The starting design is a 77-residue, three-helix minibinder with no reliably predicted position on its target, the bacterial RsbT antagonist protein RsbS. All structures and outcomes here come from computation, and none from measurement.

Target sequence: MDRIPILRMGEFLLVTIQVDMQDQMALRLQDDLTSKIEKTGAKGVLIDISALEMVDSFIGRMIANISGMSRILDAQTVVVGMQPAVAITLVELGLSLPGVKMALDVERGMNYLRSLYAEDAPDADAEPDDDEPAPGNRGPSTGKGSGHAGSEQW

Starting design: SGEFLEEFEDAQERIILLAIEIGDNDDPEDWPKYLRVASKLLEVLRDLYERAIEGGESEKIIRELEASIDFLEKQLQ

Co-folded model of the target and the binder:
Amino acid sequence: MDRIPILRMGEFLLVTIQVDMQDQMALRLQDDLTSKIEKTGAKGVLIDISALEMVDSFIGRMIANISGMSRILDAQTVVVGMQPAVAITLVELGLSLPGVKMALDVERGMNYLRSLYAEDAPDADAEPDDDEPAPGNRGPSTGKGSGHAGSEQW
Amino acid sequence: SGEFLEEFEDAQERIILLAIEIGDNDDPEDWPKYLRVASKLLEVLRDLYERAIEGGESEKIIRELEASIDFLEKQLQ
């Protein structure tokens, strides 16, 4: 397991940070994540650190680097799954990681990202769920003199 | 016990939520709020810690309680 998987969840990406991550794994993750954001147009990245019992300056810099790169590509970063000791350490290190939101778990991180996406989208998306694929569509034949009329002679 | 574990997990979640709130906020005027929450949570954690020692809970649980108590005590200094 020398490469960290990047899972796609709709318009978002999920990565899980491993306990024994080394420098080369972190660099590969950054490259892989950059490529994946560019290829998929992902709008958000969730970083699950639930496997980490401790965080040091190396992990903090890796998260900051991922956040900075993702922001350049217009993707928001959320860190989730912090164990209590890790959350404490992040506060004590003074890391208000630029452009990074923290959330309790994946579900809350996803909800945060969706809320940002809904604000960026017109309200039209919030309105019909799936059952309004253009009721007007059903009717617009070629009403301008047509459509079925051309075929009705039909 | 089941009640202890539920209370323990709830308290640990509140530690994480407090840390998130502190990390998200740079406004010094919010600090009295954080201190009040930390003080109340510290009381809960100390009760859980005594119960964990008396009930023979795992060393992992006991160490997590100690770390959380230490964090809150530092905030309240």
């Amino acid at each position: 397991m020398d490469r960290i998987p990047i899972l796609r969840m709709g318009e978002f990406l999920l990565v899980t940070i491993q306990v024994d991550m080394q420098d080369q794994m972190a660099l590969r993750l950054q490259d892989d994540l950059t490529s994946k954001i560019e290829k998929t147009g992902a709008k958000g990245v969730l970083i699950d650190i639930s496997a980490l019992e401790m965080v040091d300056s190396f992990i903090g810099r890796m998260i900051a680097n991922i956040s900075g790169m993702s922001r350049i590509l217009d993707a928001q970063t959320v860190v989730v799954g912090m164990q209590p000791a890790v959350a404490i350490t992040l506060v004590e290190l003074g890391l208000s990681l630029p452009g990074v939101k923290m959330a309790l778990d994946v579900e809350r991180g996803m909800n945060y990202l969706r809320s940002l996406y809904a604000e960026d989208a017109p309200d039209a998306d919030a309105e019909p769920d799936d059952d309004e694929p253009a009721p007007g569509n059903r009717g617009p034949s070629t009403g301008k003199g047509s459509g079925h009329a051309g075929s009705e002679q039909w | 016990s089941g009640e202890f574990l539920e209370e323990f997990e709830d308290a640990q979640e509140r530690i994480i939520l407090l840390a998130i709130e502190i990390g998200d906020n740079d406004d010094p005027e919010d600090w009295p709020k954080y201190l009040r929450v930390a003080s109340k949570l510290l009381e809960v954690l100390r009760d859980l810690y005594e119960r964990a020692i008396e009930g023979g809970e795992s060393e992992k649980i006991i160490r997590e309680l100690e770390a959380s108590i230490d964090f809150l005590e530092k905030q309240l200094q």

Each trial makes replacements in the template, the best binder so far.

Trial 1, p.Ile20Tyr in helix 1, is computed to be unfavorable. A branched aliphatic side chain becomes a larger aromatic one with a hydroxyl. Neither version docks convincingly, so contacts cannot explain the difference. The starting design remains the template.

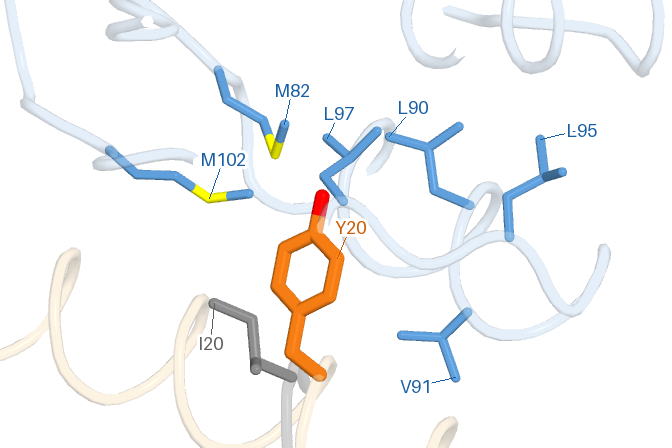
p.Ile20Tyr (old side chain gray, new orange) near target Met82, Val91 and Met102 (blue), with the old binder laid onto the new pose. Only one of the repeated predictions is pictured each time, with dashes for its possible hydrogen bonds; the text follows the consensus of the predictions, so the two can differ.

Trial 2 combines p.Asp24Asn in helix 1 with p.Lys74Arg in helix 3 and is predicted to strengthen binding greatly. A defined pose appears. The neutral Asn24 rests against target Lys101 and hydrogen-bonds to the backbone of target Met102, both in a strand, while Arg74 forms a salt bridge with Glu92 on a target helix. An amide can donate hydrogen bonds as well as accept them, which may suit exposed backbone, but neither replacement is tested alone. Both enter the template.

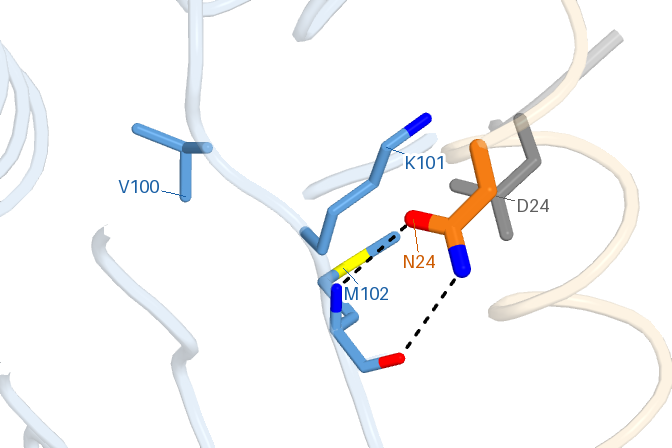
p.Asp24Asn beside target Val100, Lys101 and Met102.

In trial 3, p.Phe71Asn in helix 3, the modelled interaction gets much weaker. Phe71 lies against target Ile88 and Glu92, whereas the variant has no dependable placement. A small polar amide probably cannot cover this helical surface as the ring does. Phe71 stays.

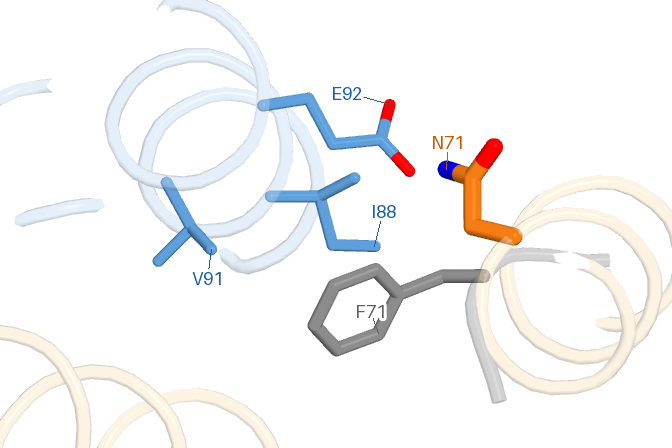
p.Phe71Asn laid onto the earlier pose, with target Ile88, Val91 and Glu92.

Trial 4, p.Gln12Val in helix 1, is predicted to weaken binding. Gln12 sits against target Pro84, and with valine the pose becomes uncertain. Valine's shorter reach or lower helix propensity may be responsible. The template is unchanged.

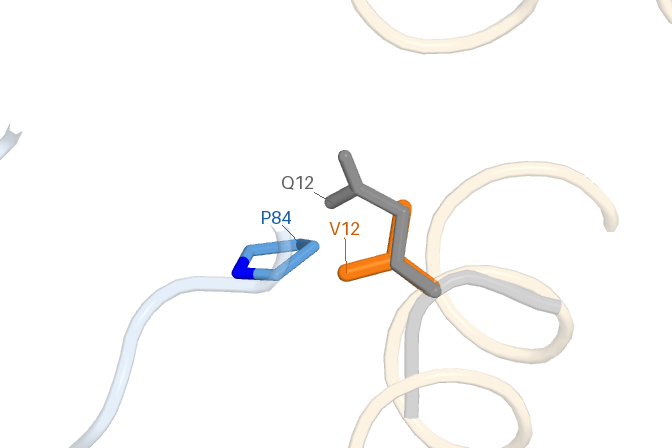
p.Gln12Val next to target Pro84.

Trial 5 pairs p.Ile15Trp in helix 1 with p.Ala67Arg in helix 3 and is computed to be strongly unfavorable. In the template, Ile15 packs against target Ile88 and Ala67 just grazes it. The variant no longer docks reliably. Two larger side chains may crowd the same spot, though their effects cannot be separated. Neither is kept.

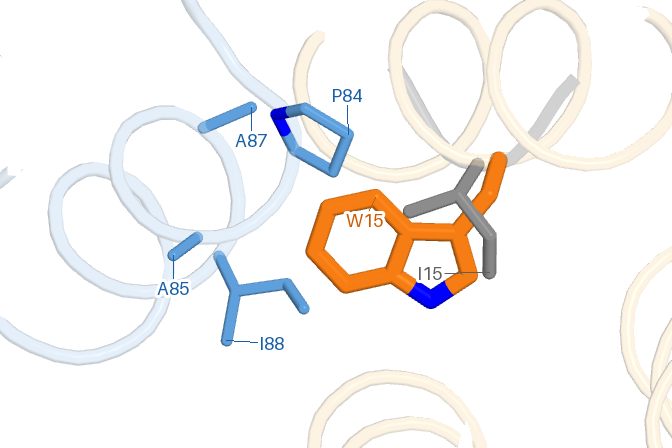
p.Ile15Trp laid onto the earlier pose, with target Pro84, Ala85, Ala87 and Ile88.

With trial 6, p.Ser68Gln in helix 3, the modelled interaction gets stronger. Ser68 brushes target Ile88, and the longer glutamine lightly reaches target Pro84 too. The pose shifts, and binder Asn24 gains a backbone hydrogen bond to target Lys101. The benefit may owe more to this reseating than to the faint local contacts. Gln68 joins the template.

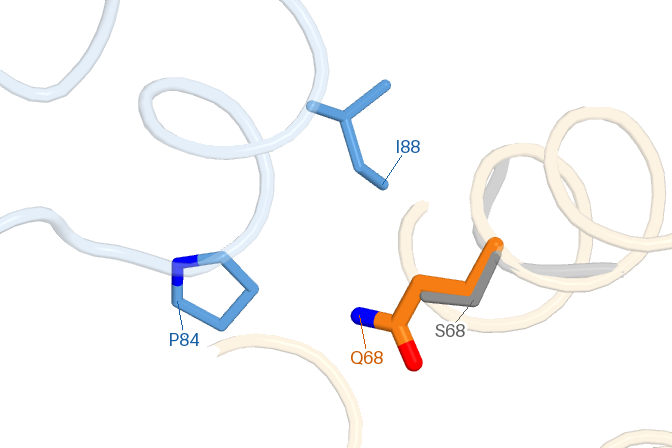
p.Ser68Gln near target Pro84 and Ile88, with the old binder laid onto the new pose.

Trial 7, p.Gln12Phe in helix 1 with p.Gln68Met in helix 3, is predicted to weaken binding sharply. Both glutamines border target Pro84, Gln68 only lightly, and making them hydrophobic leaves no trustworthy pose. A nonpolar neighbor apparently does not guarantee that greasier side chains fit, although either replacement could be the cause. Both glutamines stay.

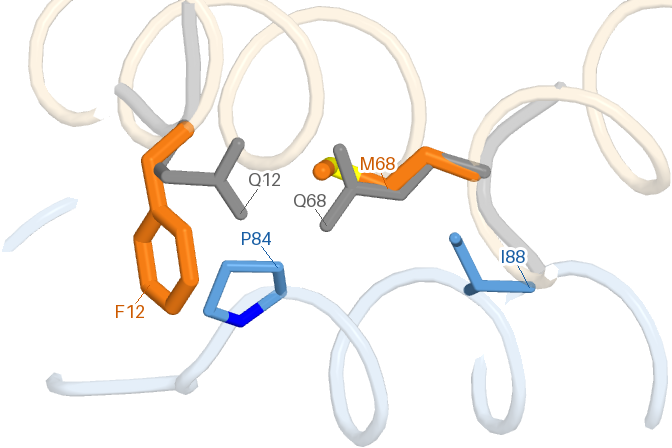
p.Gln12Phe and p.Gln68Met laid onto the earlier pose, with target Pro84 and Ile88.

Trial 8, p.Glu13Arg in helix 1, is computed to be about neutral. Either side chain only skims target Leu104, which suggests that charge matters little here. The template keeps Glu13.

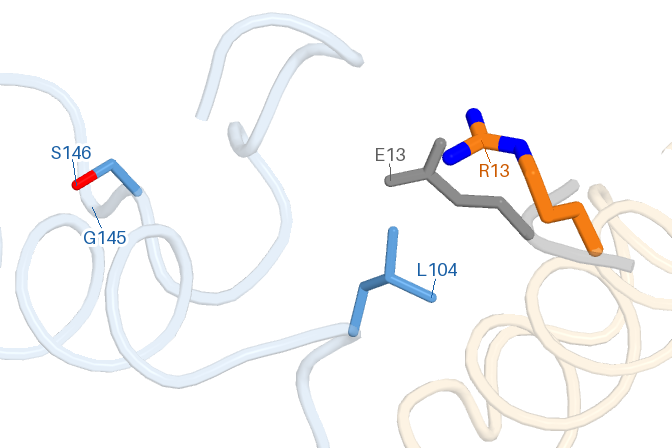
p.Glu13Arg with target Leu104, Gly145 and Ser146.

Trial 9 makes p.Gln12Val and p.Asn24Trp, both in helix 1, and the modelled interaction becomes far weaker. The template has Gln12 on target Pro84 and Asn24 hydrogen-bonded to target Lys101 and Met102, but the variant cannot be placed with confidence. Valine alone is unfavorable in an earlier template, and trading the compact amide for a bulky indole plausibly adds to the loss. Both are discarded.

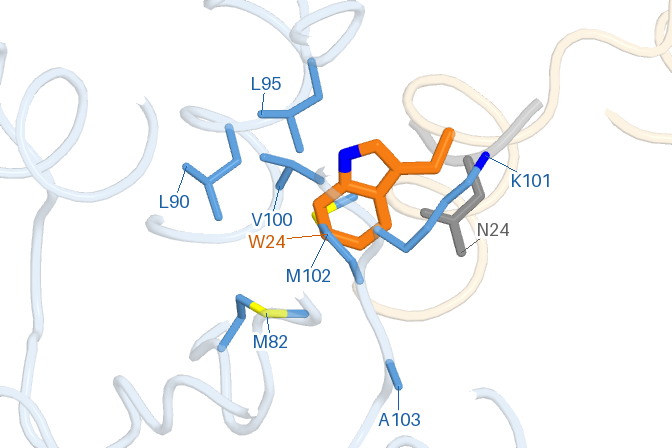
p.Asn24Trp laid onto the earlier pose, near target Met82, Val100, Lys101 and Met102.

Trial 10, p.Ile20Leu in helix 1, is computed to be highly unfavorable. Ile20 nestles among target Met82, Met102, Ala103 and Leu104, while leucine retains only the methionines. The binder shifts, and its Asn24 loses both packing and the backbone hydrogen bond with target Lys101. Since the two side chains are isomers, the site seems to select for shape as well as hydrophobicity. Ile20 stays.

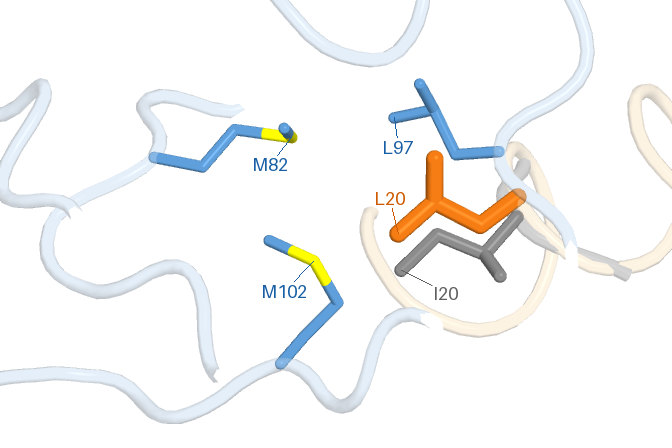
p.Ile20Leu near target Met82, Leu97 and Met102, with the old binder laid onto the new pose.

Trial 11, p.Ile16Phe in helix 1, is predicted to weaken binding greatly. Ile16 fits against target Gln83, Pro84 and Leu104, spanning two stretches of the chain. With phenylalanine no clear pose emerges, perhaps because the rigid ring is too large for that space. The template keeps Ile16.

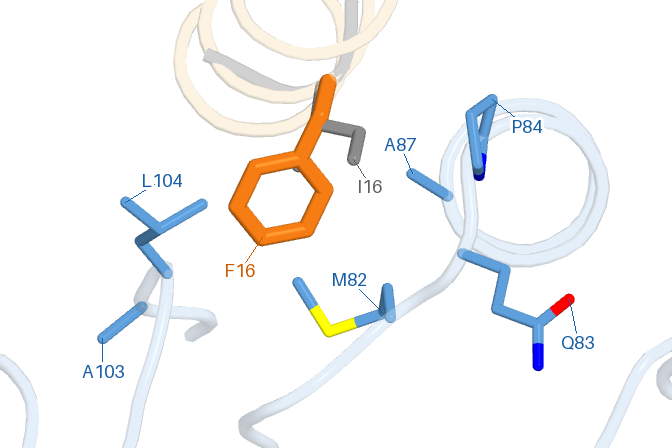
p.Ile16Phe laid onto the earlier pose, near target Gln83, Pro84 and Leu104.

In trial 12, p.Ile20Val in helix 1, the modelled interaction gets weaker. Valine keeps isoleucine's beta branch but is one carbon smaller, and of the former partners it reaches only target Met102. As the pose shifts, binder Ile16 and Leu17 lose target Leu104, and binder Asn24 loses its backbone hydrogen bond to target Lys101 while gaining a bond to the backbone of target Leu97. The loss is milder than with leucine, suggesting that both branching and length matter. Ile20 is retained.

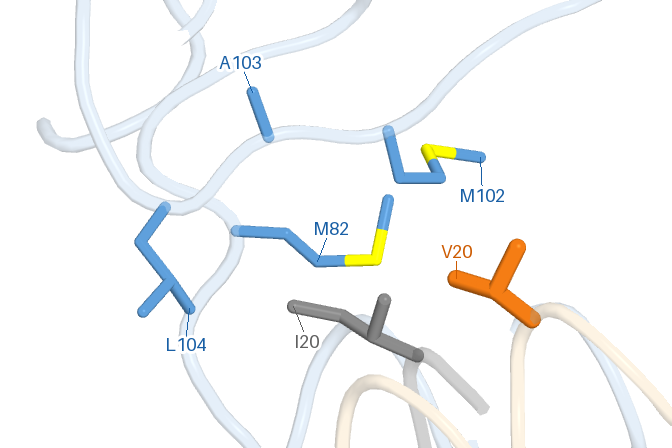
p.Ile20Val with target Met82, Met102, Ala103 and Leu104.

Trial 13, p.Leu18Arg in helix 1, is computed to be very unfavorable. Neither residue contacts the target consistently, yet the binder adopts a different pose. Direct contacts do not explain this, though a charge here might disturb the binder's own helix packing. Leu18 stays.

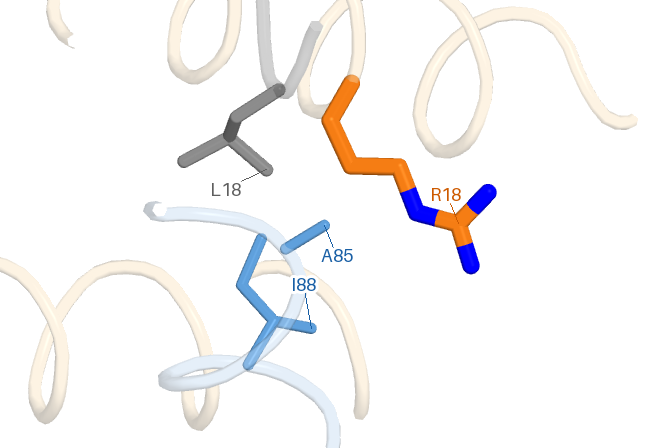
p.Leu18Arg near target Ala85 and Ile88, with the old binder laid onto the new pose.

Trial 14 joins p.Lys33Met in helix 2 to p.Gln75Arg in helix 3 and is predicted to weaken binding by a wide margin. Position 33 has no lasting target contact in either form. Gln75 grazes target Glu92, and Arg75 adds only a light touch on target Val91 as the pose shifts. These small differences neither account for the loss nor single out a replacement. Both are dropped.

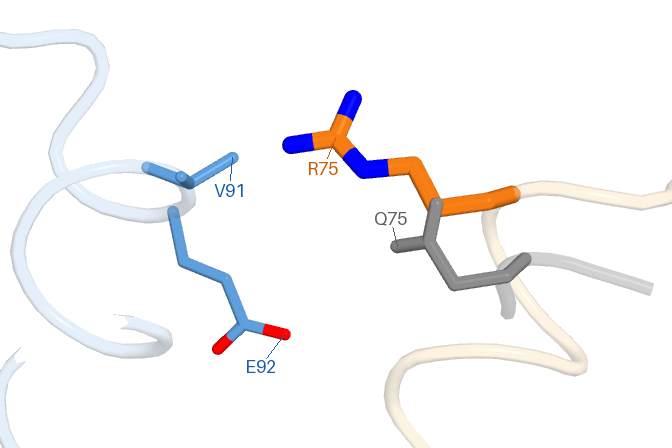
p.Gln75Arg beside target Val91 and Glu92.

Trial 15, p.Lys40Ala in helix 2, is computed to be favorable. The pose shifts, but neither side chain holds a persistent contact with the target. The effect is presumably indirect, perhaps through alanine's preference for helices or the removal of a charge. Ala40 enters the template.

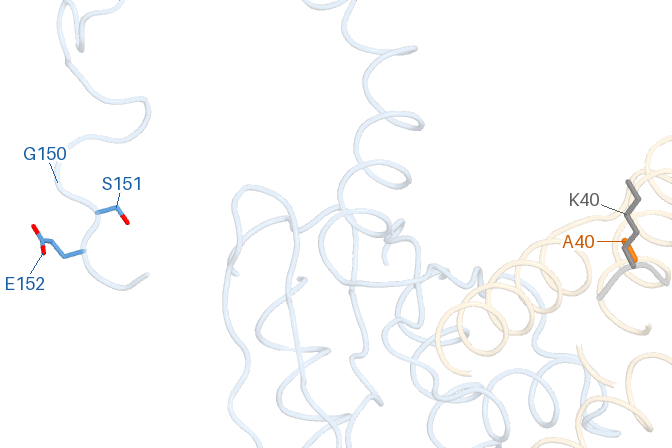
p.Lys40Ala with target Gly150, Ser151 and Glu152.

With trial 16, p.Asn24Glu in helix 1, the modelled interaction gets weaker. Glutamate forms a salt bridge with target Lys101 and keeps a hydrogen bond to the backbone of target Met102, but lacks asparagine's packing and backbone hydrogen bond with that lysine. Binder Leu17 and Ile20 also lose target Leu104. The new charge pair apparently fails to repay the looser fit, and Asn24 stays.

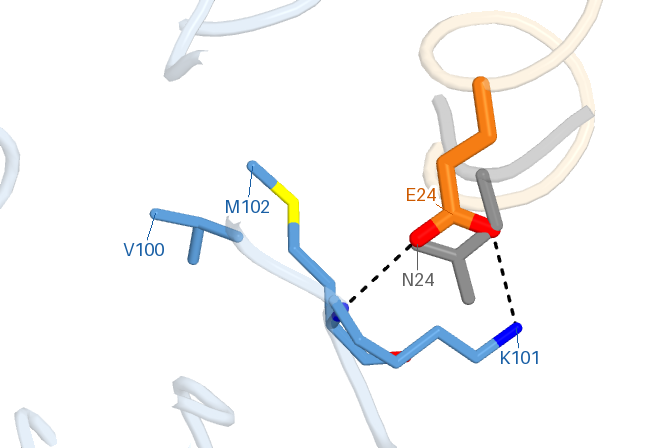
p.Asn24Glu beside target Val100, Lys101 and Met102.

The best design is the template from trial 15, carrying p.Asp24Asn, p.Lys40Ala, p.Ser68Gln and p.Lys74Arg. It has a confidently modelled interface and is predicted to bind far better than the starting design.

Final design: SGEFLEEFEDAQERIILLAIEIGNNDDPEDWPKYLRVASALLEVLRDLYERAIEGGESEKIIRELEAQIDFLERQLQ

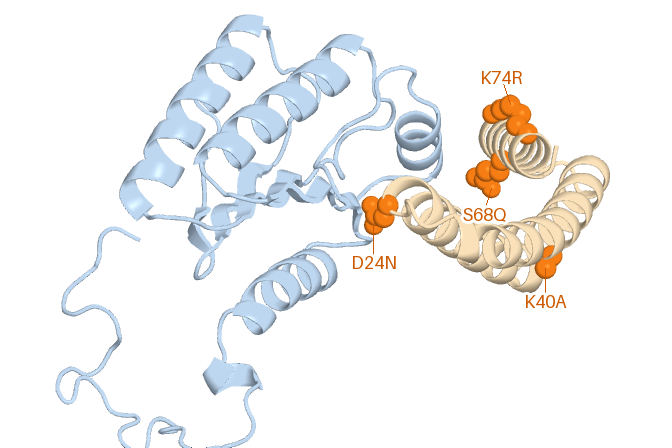
The whole final complex, with the target pale blue, the binder pale orange and the side chains that differ from the start as orange spheres.

The predictions favor a binder that presents a closely fitted hydrophobic face on helix 1. Ile16 meets target Gln83, Pro84 and Leu104, and Ile20 meets target Met82 and Met102 through Leu104. Around them, binder Gln12 and Ile15 cover target Pro84, Ala19 meets target Ala87, and Glu13 and Leu17 flank target Leu104. At binder position 24, a compact neutral amide that hydrogen-bonds to the target strand is preferred. Helix 3 contributes an aromatic Phe71 over target Ile88, Val91 and Glu92, and a positive Arg74 paired with that glutamate. Binder Gln68 and Ala40 appear to help indirectly.

The predictions disfavor an aromatic at 16, even conservative substitutes for Ile20, valine at 12, a small polar residue at 71 and arginine at 18. Enlarging 15 and 67 together also fares poorly, as does a salt bridge at 24 gained at the expense of packing and backbone hydrogen bonding.